# Shaping a nanobody against a bacterial phosphatase

Target, a probable 2-phosphosulfolactate phosphatase from bacteria: MQIDVILTPSELNDINLSGRSATVIDVLRATTTMVTALDAGCRDIIPCPSVEEATRLAETLGRENVILCGERDGNKINGFDLGNSPLEFTEPVVKNKTLLMSTTNGTSVISRAKPATVLSIAGFLNAGAVAGFLTSGGSDILLICSGKLGRFSLEDMLCAGLLAGLVWEANPAAILTDGARMAVSLYKKEGKSLLKAFKQSQHGEYLVSLGYLEDLKYASQLDISRTVPVFKDGRIMKS

Starting nanobody, numbered sequentially along its chain: DVQLQASGGGSVQAGGSLRLSCVASQNIDDFLAVGWYRQVPGSQRERVALIMDELIQYAGSVEGRFTISRDNAKNSIYLQMNNLKPEDSAVYYCRAQYYKVYWGQGTQVTVSS

A model of the two together, with the target as the first chain:
Amino acid sequence: MQIDVILTPSELNDINLSGRSATVIDVLRATTTMVTALDAGCRDIIPCPSVEEATRLAETLGRENVILCGERDGNKINGFDLGNSPLEFTEPVVKNKTLLMSTTNGTSVISRAKPATVLSIAGFLNAGAVAGFLTSGGSDILLICSGKLGRFSLEDMLCAGLLAGLVWEANPAAILTDGARMAVSLYKKEGKSLLKAFKQSQHGEYLVSLGYLEDLKYASQLDISRTVPVFKDGRIMKS
Amino acid sequence: DVQLQASGGGSVQAGGSLRLSCVASQNIDDFLAVGWYRQVPGSQRERVALIMDELIQYAGSVEGRFTISRDNAKNSIYLQMNNLKPEDSAVYYCRAQYYKVYWGQGTQVTVSS
């Protein structure tokens, strides 16, 4: 079993995803929000790479049957029902609805990772459950940090480090690539205070400047969810 | 090399409590993961509890009854075992890992009906 971590989605261009179990990580906020929405009872989530595609799909599926959600530059897309703060995705709001989600980074990364044999969704909220899922699968593992605008994101690498560390603890014979070793080392050094690390990260600072400090606090919680979202046939659902 | 010394095992009646201790020959913070495993003769060792920095995990069979903790100043890892059941009877091993895996010698826990 190999455990690999890539820092940005641009590395996907050079990686054969066939036969691998891939996990998309976008801690602030896309994957955290997806886990939260599924825990709150939404039916499924359709990641949309653009606002135009999400809007067109809402018309096709019936506007009353869906929730348009997501963000651009951190804020709710004008005309959408919800933004990308996980705290907006409560049971009364999302129960039994299909979410059409478009975000600056995370939803497009999921689309690019489609060739993977299995594609799961992780944040810190469900890290233990995802690590168990990956360990049980027995396939080579690729942890995909979504980053921000093609650049490295500290919080995603910290989550990848935790996931890689948990899989490696369960299977000490696993082979860690240089990316995976770096992620584990980063988590070991900086993971003792996740909220502090998020607040010091470039994207975390930006979200705080927009008034989303509570999203950072929420996203820093560990293992409050056992949900492992899986992307299949265009939809993210509980596994 | 790294040495782990486990202690605190013994015999107890069902419903009782025990506290296991494991003293490491070096700083617990040097490891990526520390934890407790147990083994019944003829079976593989199974994980009981794990600490990885802020993350703590338990086996489903012990969740709510067992508590893992550490004291970095004493280079020690603990397992508080409450409401013990006969199926908890096993040899308990502490484990520490980074690039190498280290095991304690084990301590026997026996829970009678």
């Amino acid at each position: 079993m190999q455990i690999d971590v890539i820092l940005t989605p641009s590395e996907l261009n050079d990686i054969n995803l066939s036969g691998r179990s891939a996990t998309v990580i976008d801690v602030l906020r896309a994957t955290t929000t997806m886990v939260t929405a599924l825990d709150a009872g939404c039916r499924d989530i359709i990641p949309c790479p653009s606002v135009e595609e999400a809007t067109r799909l809402a018309e096709t599926l019936g506007r009353e049957n869906v929730i348009l959600c997501g963000e651009r530059d951190g804020n709710k897309i004008n005309g959408f029902d919800l933004g990308n703060s996980p705290l907006e995705f409560t049971e009364p709001v999302v129960k039994n609805k299909t979410l059409l989600m478009s975000t600056t980074n995370g939803t497009s990364v999921i689309s690019r990772a489609k060739p993977a044999t299995v594609l799961s969704i992780a944040g810190f909220l469900n890290a233990g459950a995802v690590a168990g899922f990956l360990t049980s699968g027995g396939s080579d593992i690729l942890l995909i940090c979504s980053g921000k605008l093609g650049r490295f994101s500290l919080e995603d690498m910290l989550c990848a480090g935790l996931l890689a560390g948990l899989v490696w603890e369960a299977n000490p014979a696993a082979i860690l690539t240089d990316g995976a070793r770096m992620a584990v080392s980063l988590y070991k050094k900086e993971g003792k205070s996740l909220l502090k690390a998020f607040k010091q990260s470039q994207h975390g600072e930006y979200l705080v400047s927009l008034g989303y400090l509570e999203d950072l606090k929420y996203a820093s919680q560990l293992d409050i969810s056992r949900t492992v979202p899986v992307f299949k046939d265009g939809r993210i659902m509980k596994s | 090399d790294v040495q782990l010394q486990a202690s605190g095992g013994g015999s107890v009646q069902a419903g009782g409590s025990l506290r296991l201790s494991c003293v490491a020959s070096q700083n617990i913070d040097d490891f990526l993961a520390v934890g407790w495993y147990r083994q019944v003769p003829g079976s593989q060792r199974e994980r009981v509890a794990l600490i990885m920095d802020e993350l703590i995990q338990y086996a489903g069979s012990v969740e709510g009854r067992f508590t893992i903790s550490r004291d970095n100043a004493k280079n020690s890892i603990y397992l508080q075992m409450n409401n013990l059941k006969p199926e908890d009877s096993a040899v308990y091993y502490c484990r520490a890992q980074y690039y190498k895996v280290y095991w304690g010698q084990g301590t026997q826990v026996t829970v009678s009906s």

All structures and effects here are computed rather than measured, each effect coming from a comparison of predicted interfaces.

## The loops facing target W168, K188 and D223

What happens if the binder takes F31Y in CDR1 and Y99D in CDR3?

Prediction: a loss, so the starting design remains the template. Position 31 keeps its hydrogen bond to target K188, which uses the backbone. Y99 rests against target W168, whereas the short aspartate hardly reaches it, and binder Y98 loses its W168 contact too. That lost packing is a plausible cause.

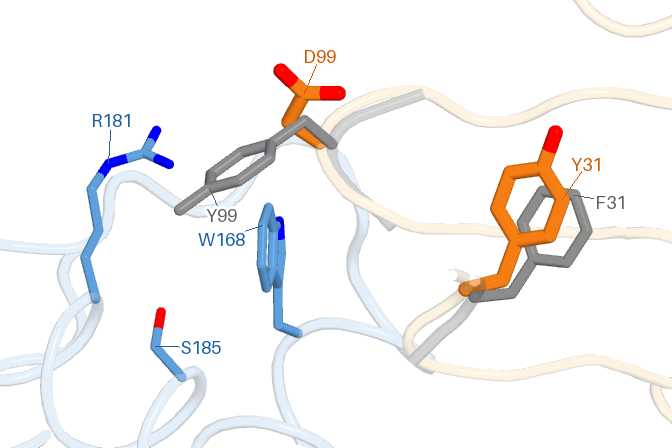
F31Y and Y99D near target W168, R181 and S185, with old side chains gray, new ones orange and target residues blue. Each close-up shows one of several predicted models, with close polar atoms joined by dashes; the discussion ignores those that don't recur across predictions.

How does the binder respond to L55Y in CDR2?

Prediction: a gain, and this design becomes the template. Leucine lies against target L162, L166, L222 and D223. Tyrosine still covers L162, L166 and D223 and adds a hydrogen bond to D223. A ring tipped with a hydroxyl seems well suited to a greasy patch with an acidic edge.

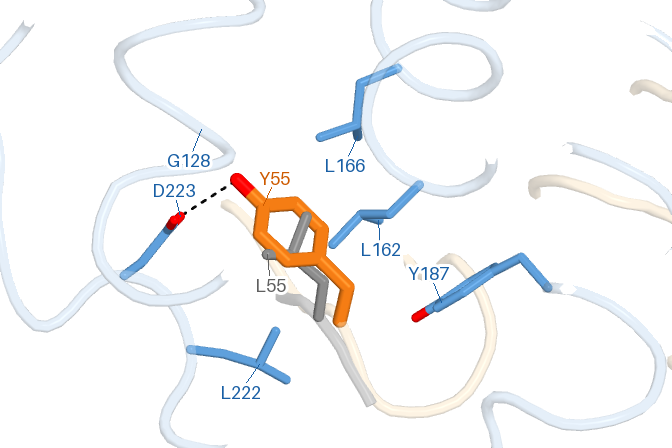
L55Y among target L162, L166, L222 and D223.

What about D53E together with Y55G, both in CDR2?

Prediction: a large loss, and neither replacement is kept. In the template, D53 forms a salt bridge with target K188 and Y55 covers the leucine patch. The variant cannot be placed reliably, so its contacts are unknown. Glycine removes the whole ring, which is probably costly, though the longer acid may contribute.

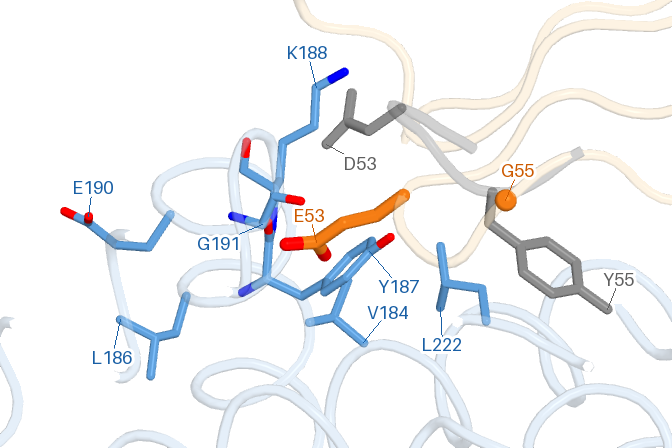
D53E and Y55G laid onto the earlier design's pose, near target Y187, K188 and L222.

Suppose CDR3 trades two tyrosines for acids, with Y98D and Y99E?

Prediction: the effect is positive, and both enter the template. The tyrosines both lean on target W168. D98 only grazes it, but E99 maintains the packing and adds a salt bridge to target R181. Glutamate is one carbon longer than the aspartate of the first round, which may let it do both jobs, although neither round isolates position 99.

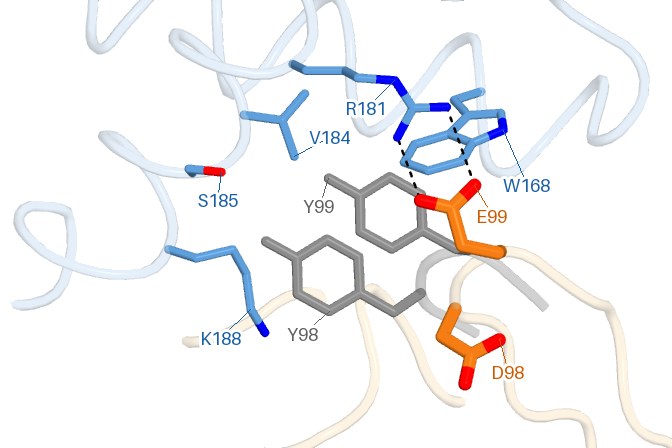
Y98D and Y99E beside target W168, R181 and K188.

## The target's leucine patch and the nearby W168

What does Y55P do in CDR2?

Prediction: a large loss, leaving the template unchanged. The template's Y55 now contacts target L162, L166, L222 and D223. Proline holds only L162 and L222, and the hydrogen bond to D223 disappears. Reduced coverage is a likely reason, and proline may also strain the loop.

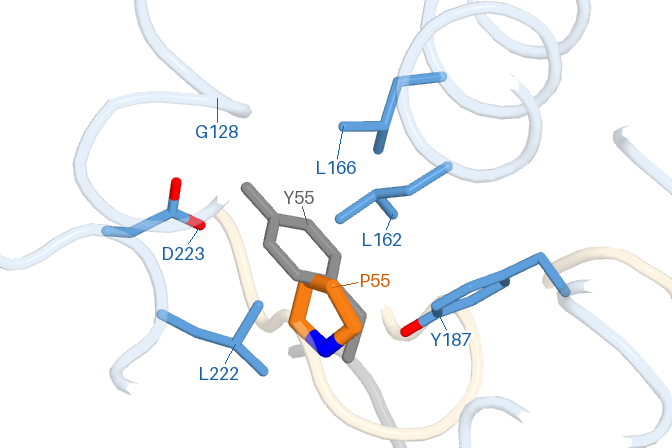
Y55P facing target L162, L166, L222 and D223.

How do F31L and L32R fare in CDR1?

Prediction: the effect is negative, and the pair is dropped. L31 has no lasting contact, where F31 has a backbone hydrogen bond to target K188. R32 preserves leucine's packing on target W168 and bonds to the backbone of target G165. The missing K188 bond, or the cost of partly burying a charge, may outweigh that addition.

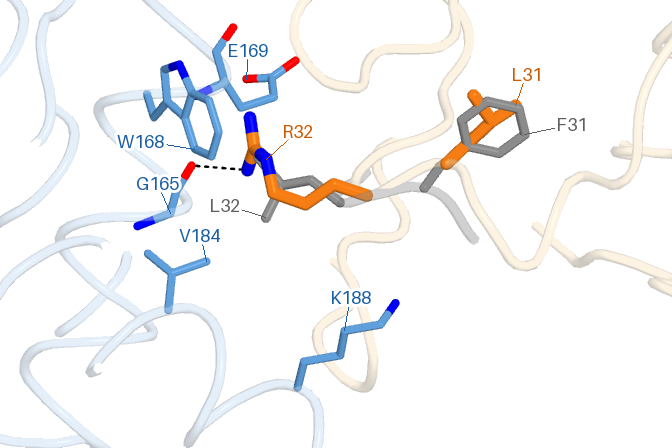
F31L and L32R near target G165, W168 and K188.

What if CDR1 receives L32F while CDR2 receives Y55A?

Prediction: a large loss, so the template stands. F32 adds target G165 to the existing W168 contact. Alanine, however, merely brushes target L162, Y187 and L222 and cannot supply tyrosine's bond to D223. The uncovered patch is the likelier culprit.

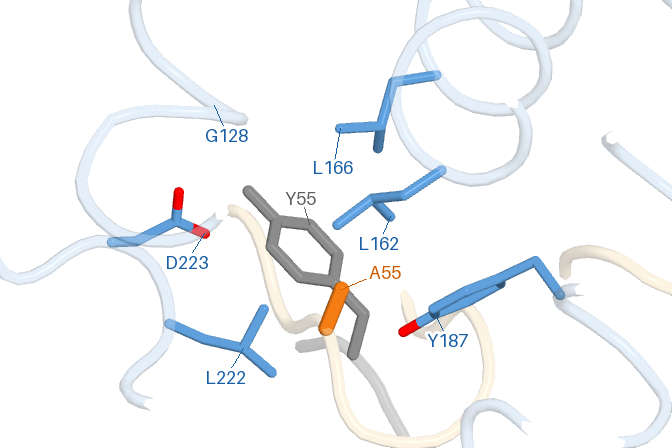
Y55A with target L162, Y187, L222 and D223.

Where do Y55N in CDR2 and D98V in CDR3 lead?

Prediction: the effect is strongly negative, and both are discarded. Asparagine still hydrogen-bonds to target D223 but packs only against L162. V98, like aspartate, scarcely meets target W168, and binder Q97 loses its bond to that residue's backbone. A bond to D223 apparently cannot stand in for the ring's broad coverage.

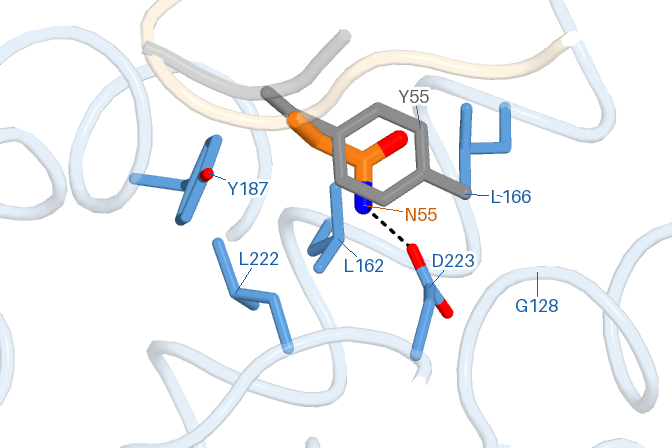
Y55N beside target L162, L166 and D223.

## Around target E169 and L166

What comes of the single CDR3 replacement Q97F?

Prediction: essentially no change, so the template keeps Q97. Glutamine's hydrogen bond to the backbone of target W168 gives way to packing against W168, E169 and P172. Elsewhere, binder M52 gains contacts with target Y187, while binder F31 loses its bond to target K188. These exchanges appear to cancel.

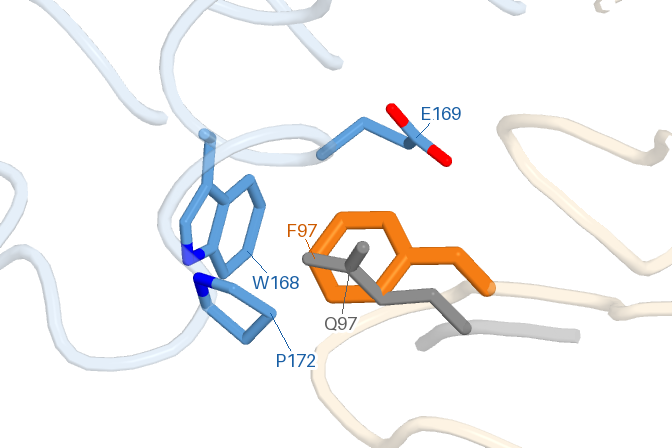
Q97F next to target W168, E169 and P172.

And what of L50W in CDR2?

Prediction: a large loss, and leucine stays. L50 sits against target E169, and tryptophan reaches both E169 and L166. However, the salt bridge between binder framework E63 and target R226 disappears. The bulky ring may shift how the nanobody sits, so touching more residues need not help.

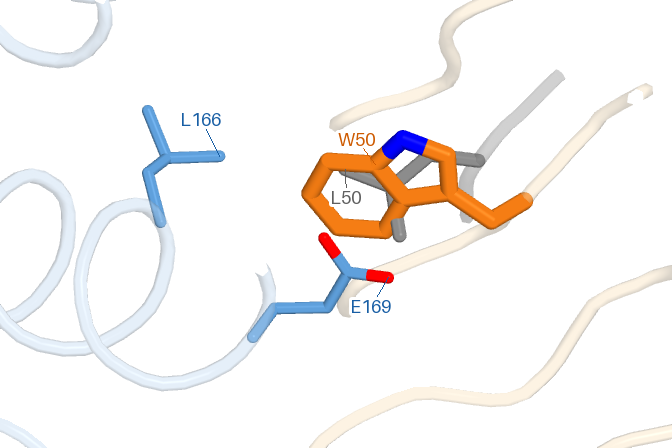
L50W with target L166 and E169.

What happens when Y55A is paired with K100S in CDR3?

Prediction: a loss, and neither is carried forward. Position 100 makes no consistent target contact as lysine or serine. A55 again gives up tyrosine's packing and hydrogen bond, and a new bond from binder Q57 to target D223 does not seem to compensate.

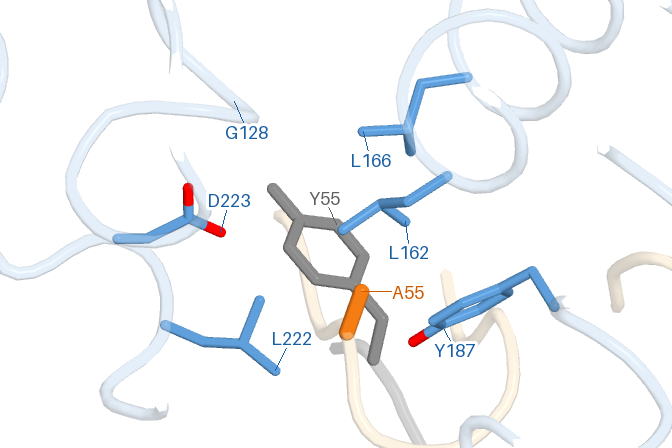
Y55A near target L162, L166, L222 and D223.

How about L50P in CDR2 with D98S in CDR3?

Prediction: the effect is strongly negative, and the template holds. Proline nearly loses leucine's contact with target E169, while S98 stays as marginal to target W168 as D98. Binder E63 again parts from target R226. Both replacements at position 50 share that loss, suggesting that leucine helps seat the framework.

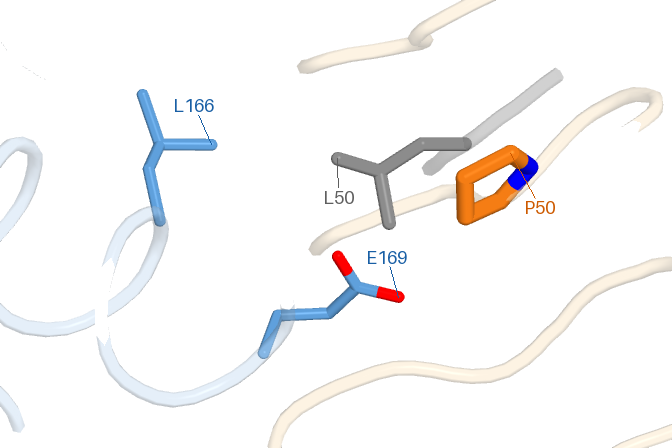
L50P beside target L166 and E169.

What follows from L32G in CDR1 plus Q97R in CDR3?

Prediction: a large loss, so both are set aside. In place of glutamine's backbone-directed bond, R97 lies along target W168, E169 and P172 and forms a salt bridge with E169. Binder R47 loses its own bridge to E169, so the arginines may be competing. Glycine also abandons leucine's contact with target W168, and binder E99 slips off that ring.

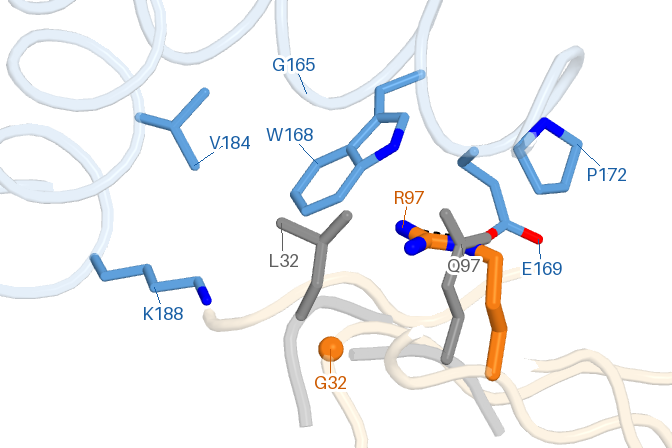
L32G and Q97R around target W168, E169 and P172.

## From the leucine patch to target K188 and K192

What is the effect of F31T in CDR1 with Y55R in CDR2?

Prediction: a large loss, with no change of template. F31 bonds through its backbone to target K188 and Y55 covers the leucines, but the variant has no dependable placement to compare. Putting a charge on a hydrophobic patch could be costly even with target D223 nearby, though no contacts confirm this.

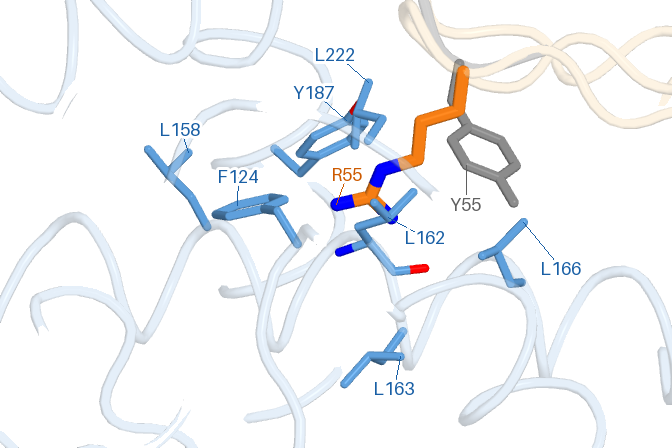
Y55R laid onto the earlier design's pose, among target L162, L166, Y187 and L222.

Suppose CDR2 takes Y55L while CDR3 takes D98W?

Prediction: the effect is negative, and the pair is not adopted. Where D98 only skims target W168, tryptophan settles against target K188, and binder D29 gains bonds to target K188 and K192. Leucine retains target L166, L222 and D223 but loses L162 and the hydrogen bond. This agrees with the second round's preference for tyrosine.

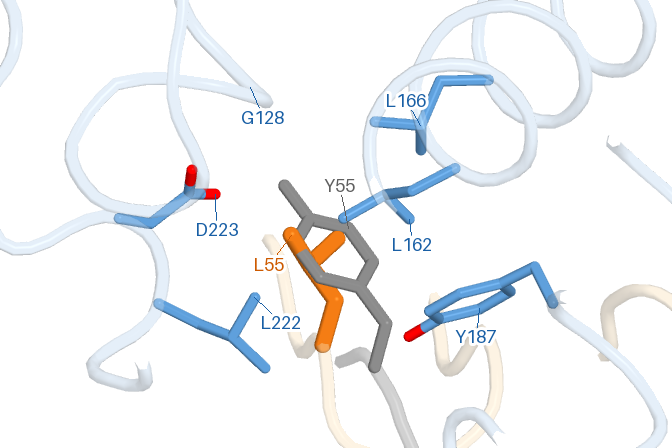
Y55L facing target L162, L166, L222 and D223.

What do A33F in CDR1 and D53G in CDR2 do together?

Prediction: a gain, and both join the template. Alanine hardly reaches target E169, whereas phenylalanine packs against it. D53 by now only grazes target Y187, K188 and K192, so glycine gives up little. Binder L32 gains target V184 and K188, and binder D29 bridges to target K192, although binder F31, E63 and Q97 lose polar contacts. Added packing, a more flexible CDR2, or both could be responsible.

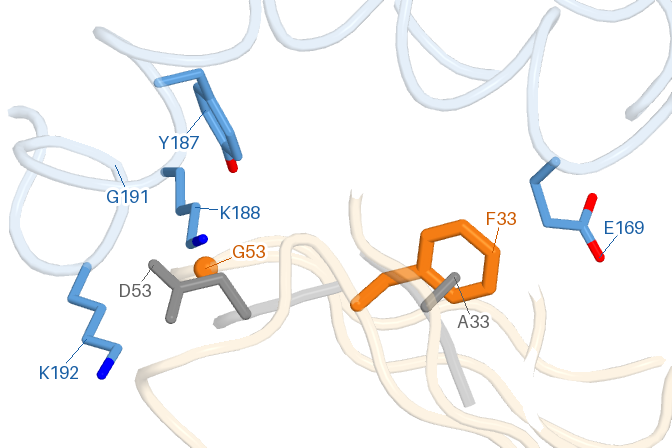
A33F and D53G near target E169, Y187, K188 and K192.

How does CDR2 respond to G53F combined with Y55L?

Prediction: a large loss, and the template is retained. Unlike glycine, F53 presses on target Y187, K188, G191 and K192, but neighbouring binder E54 loses its backbone hydrogen bond with target G191 and its contact with L222. L55 again lacks target L162 and the bond to D223. Bulk at 53 may displace the loop and compound the loss of tyrosine.

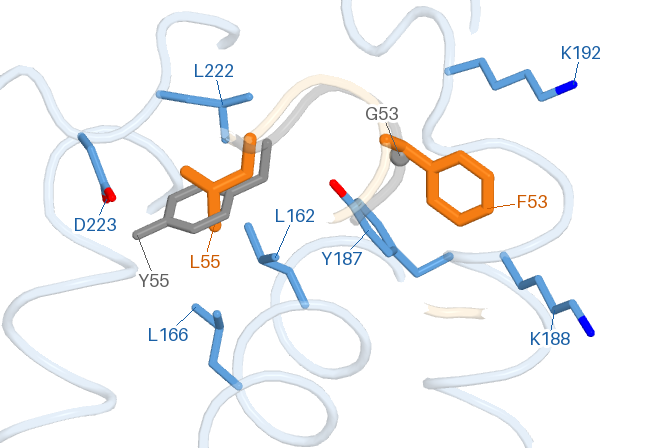
G53F and Y55L with target L162, Y187, K192 and D223.

## The interface as a whole

The best design carries A33F, D53G, L55Y, Y98D and Y99E: DVQLQASGGGSVQAGGSLRLSCVASQNIDDFLFVGWYRQVPGSQRERVALIMGEYIQYAGSVEGRFTISRDNAKNSIYLQMNNLKPEDSAVYYCRAQDEKVYWGQGTQVTVSS

It shows a large predicted gain over the start, and its interface is modelled with confidence.

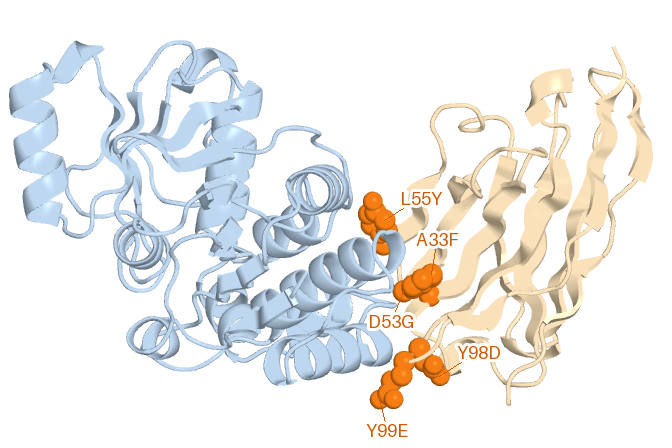
The final complex, with the target pale blue, the binder pale orange and side chains that differ from the start as orange spheres.

What does this target want from a binder? Most clearly, the predictions favor tyrosine at binder position 55, covering target L162, L166 and L222 while hydrogen-bonding to D223. Beside it, binder M52 adds hydrophobic packing and E54 holds the backbone of target G191.

Around target E169, the favored design has polar partners in binder Y37, R47 and R95, and packing from L50 and F33. It also keeps a hydrophobic L32 against target W168 and places the acids D29 and E99 opposite target K192 and R181, respectively. F33 with G53, and D98 with E99, are supported only as pairs.

The predictions argue against replacing Y55 with small, charged or purely aliphatic side chains, and against tryptophan at position 50. With less certainty, because they come in pairs of replacements, they also disfavor proline at 50, glycine or arginine at 32, and a bulky ring at 53.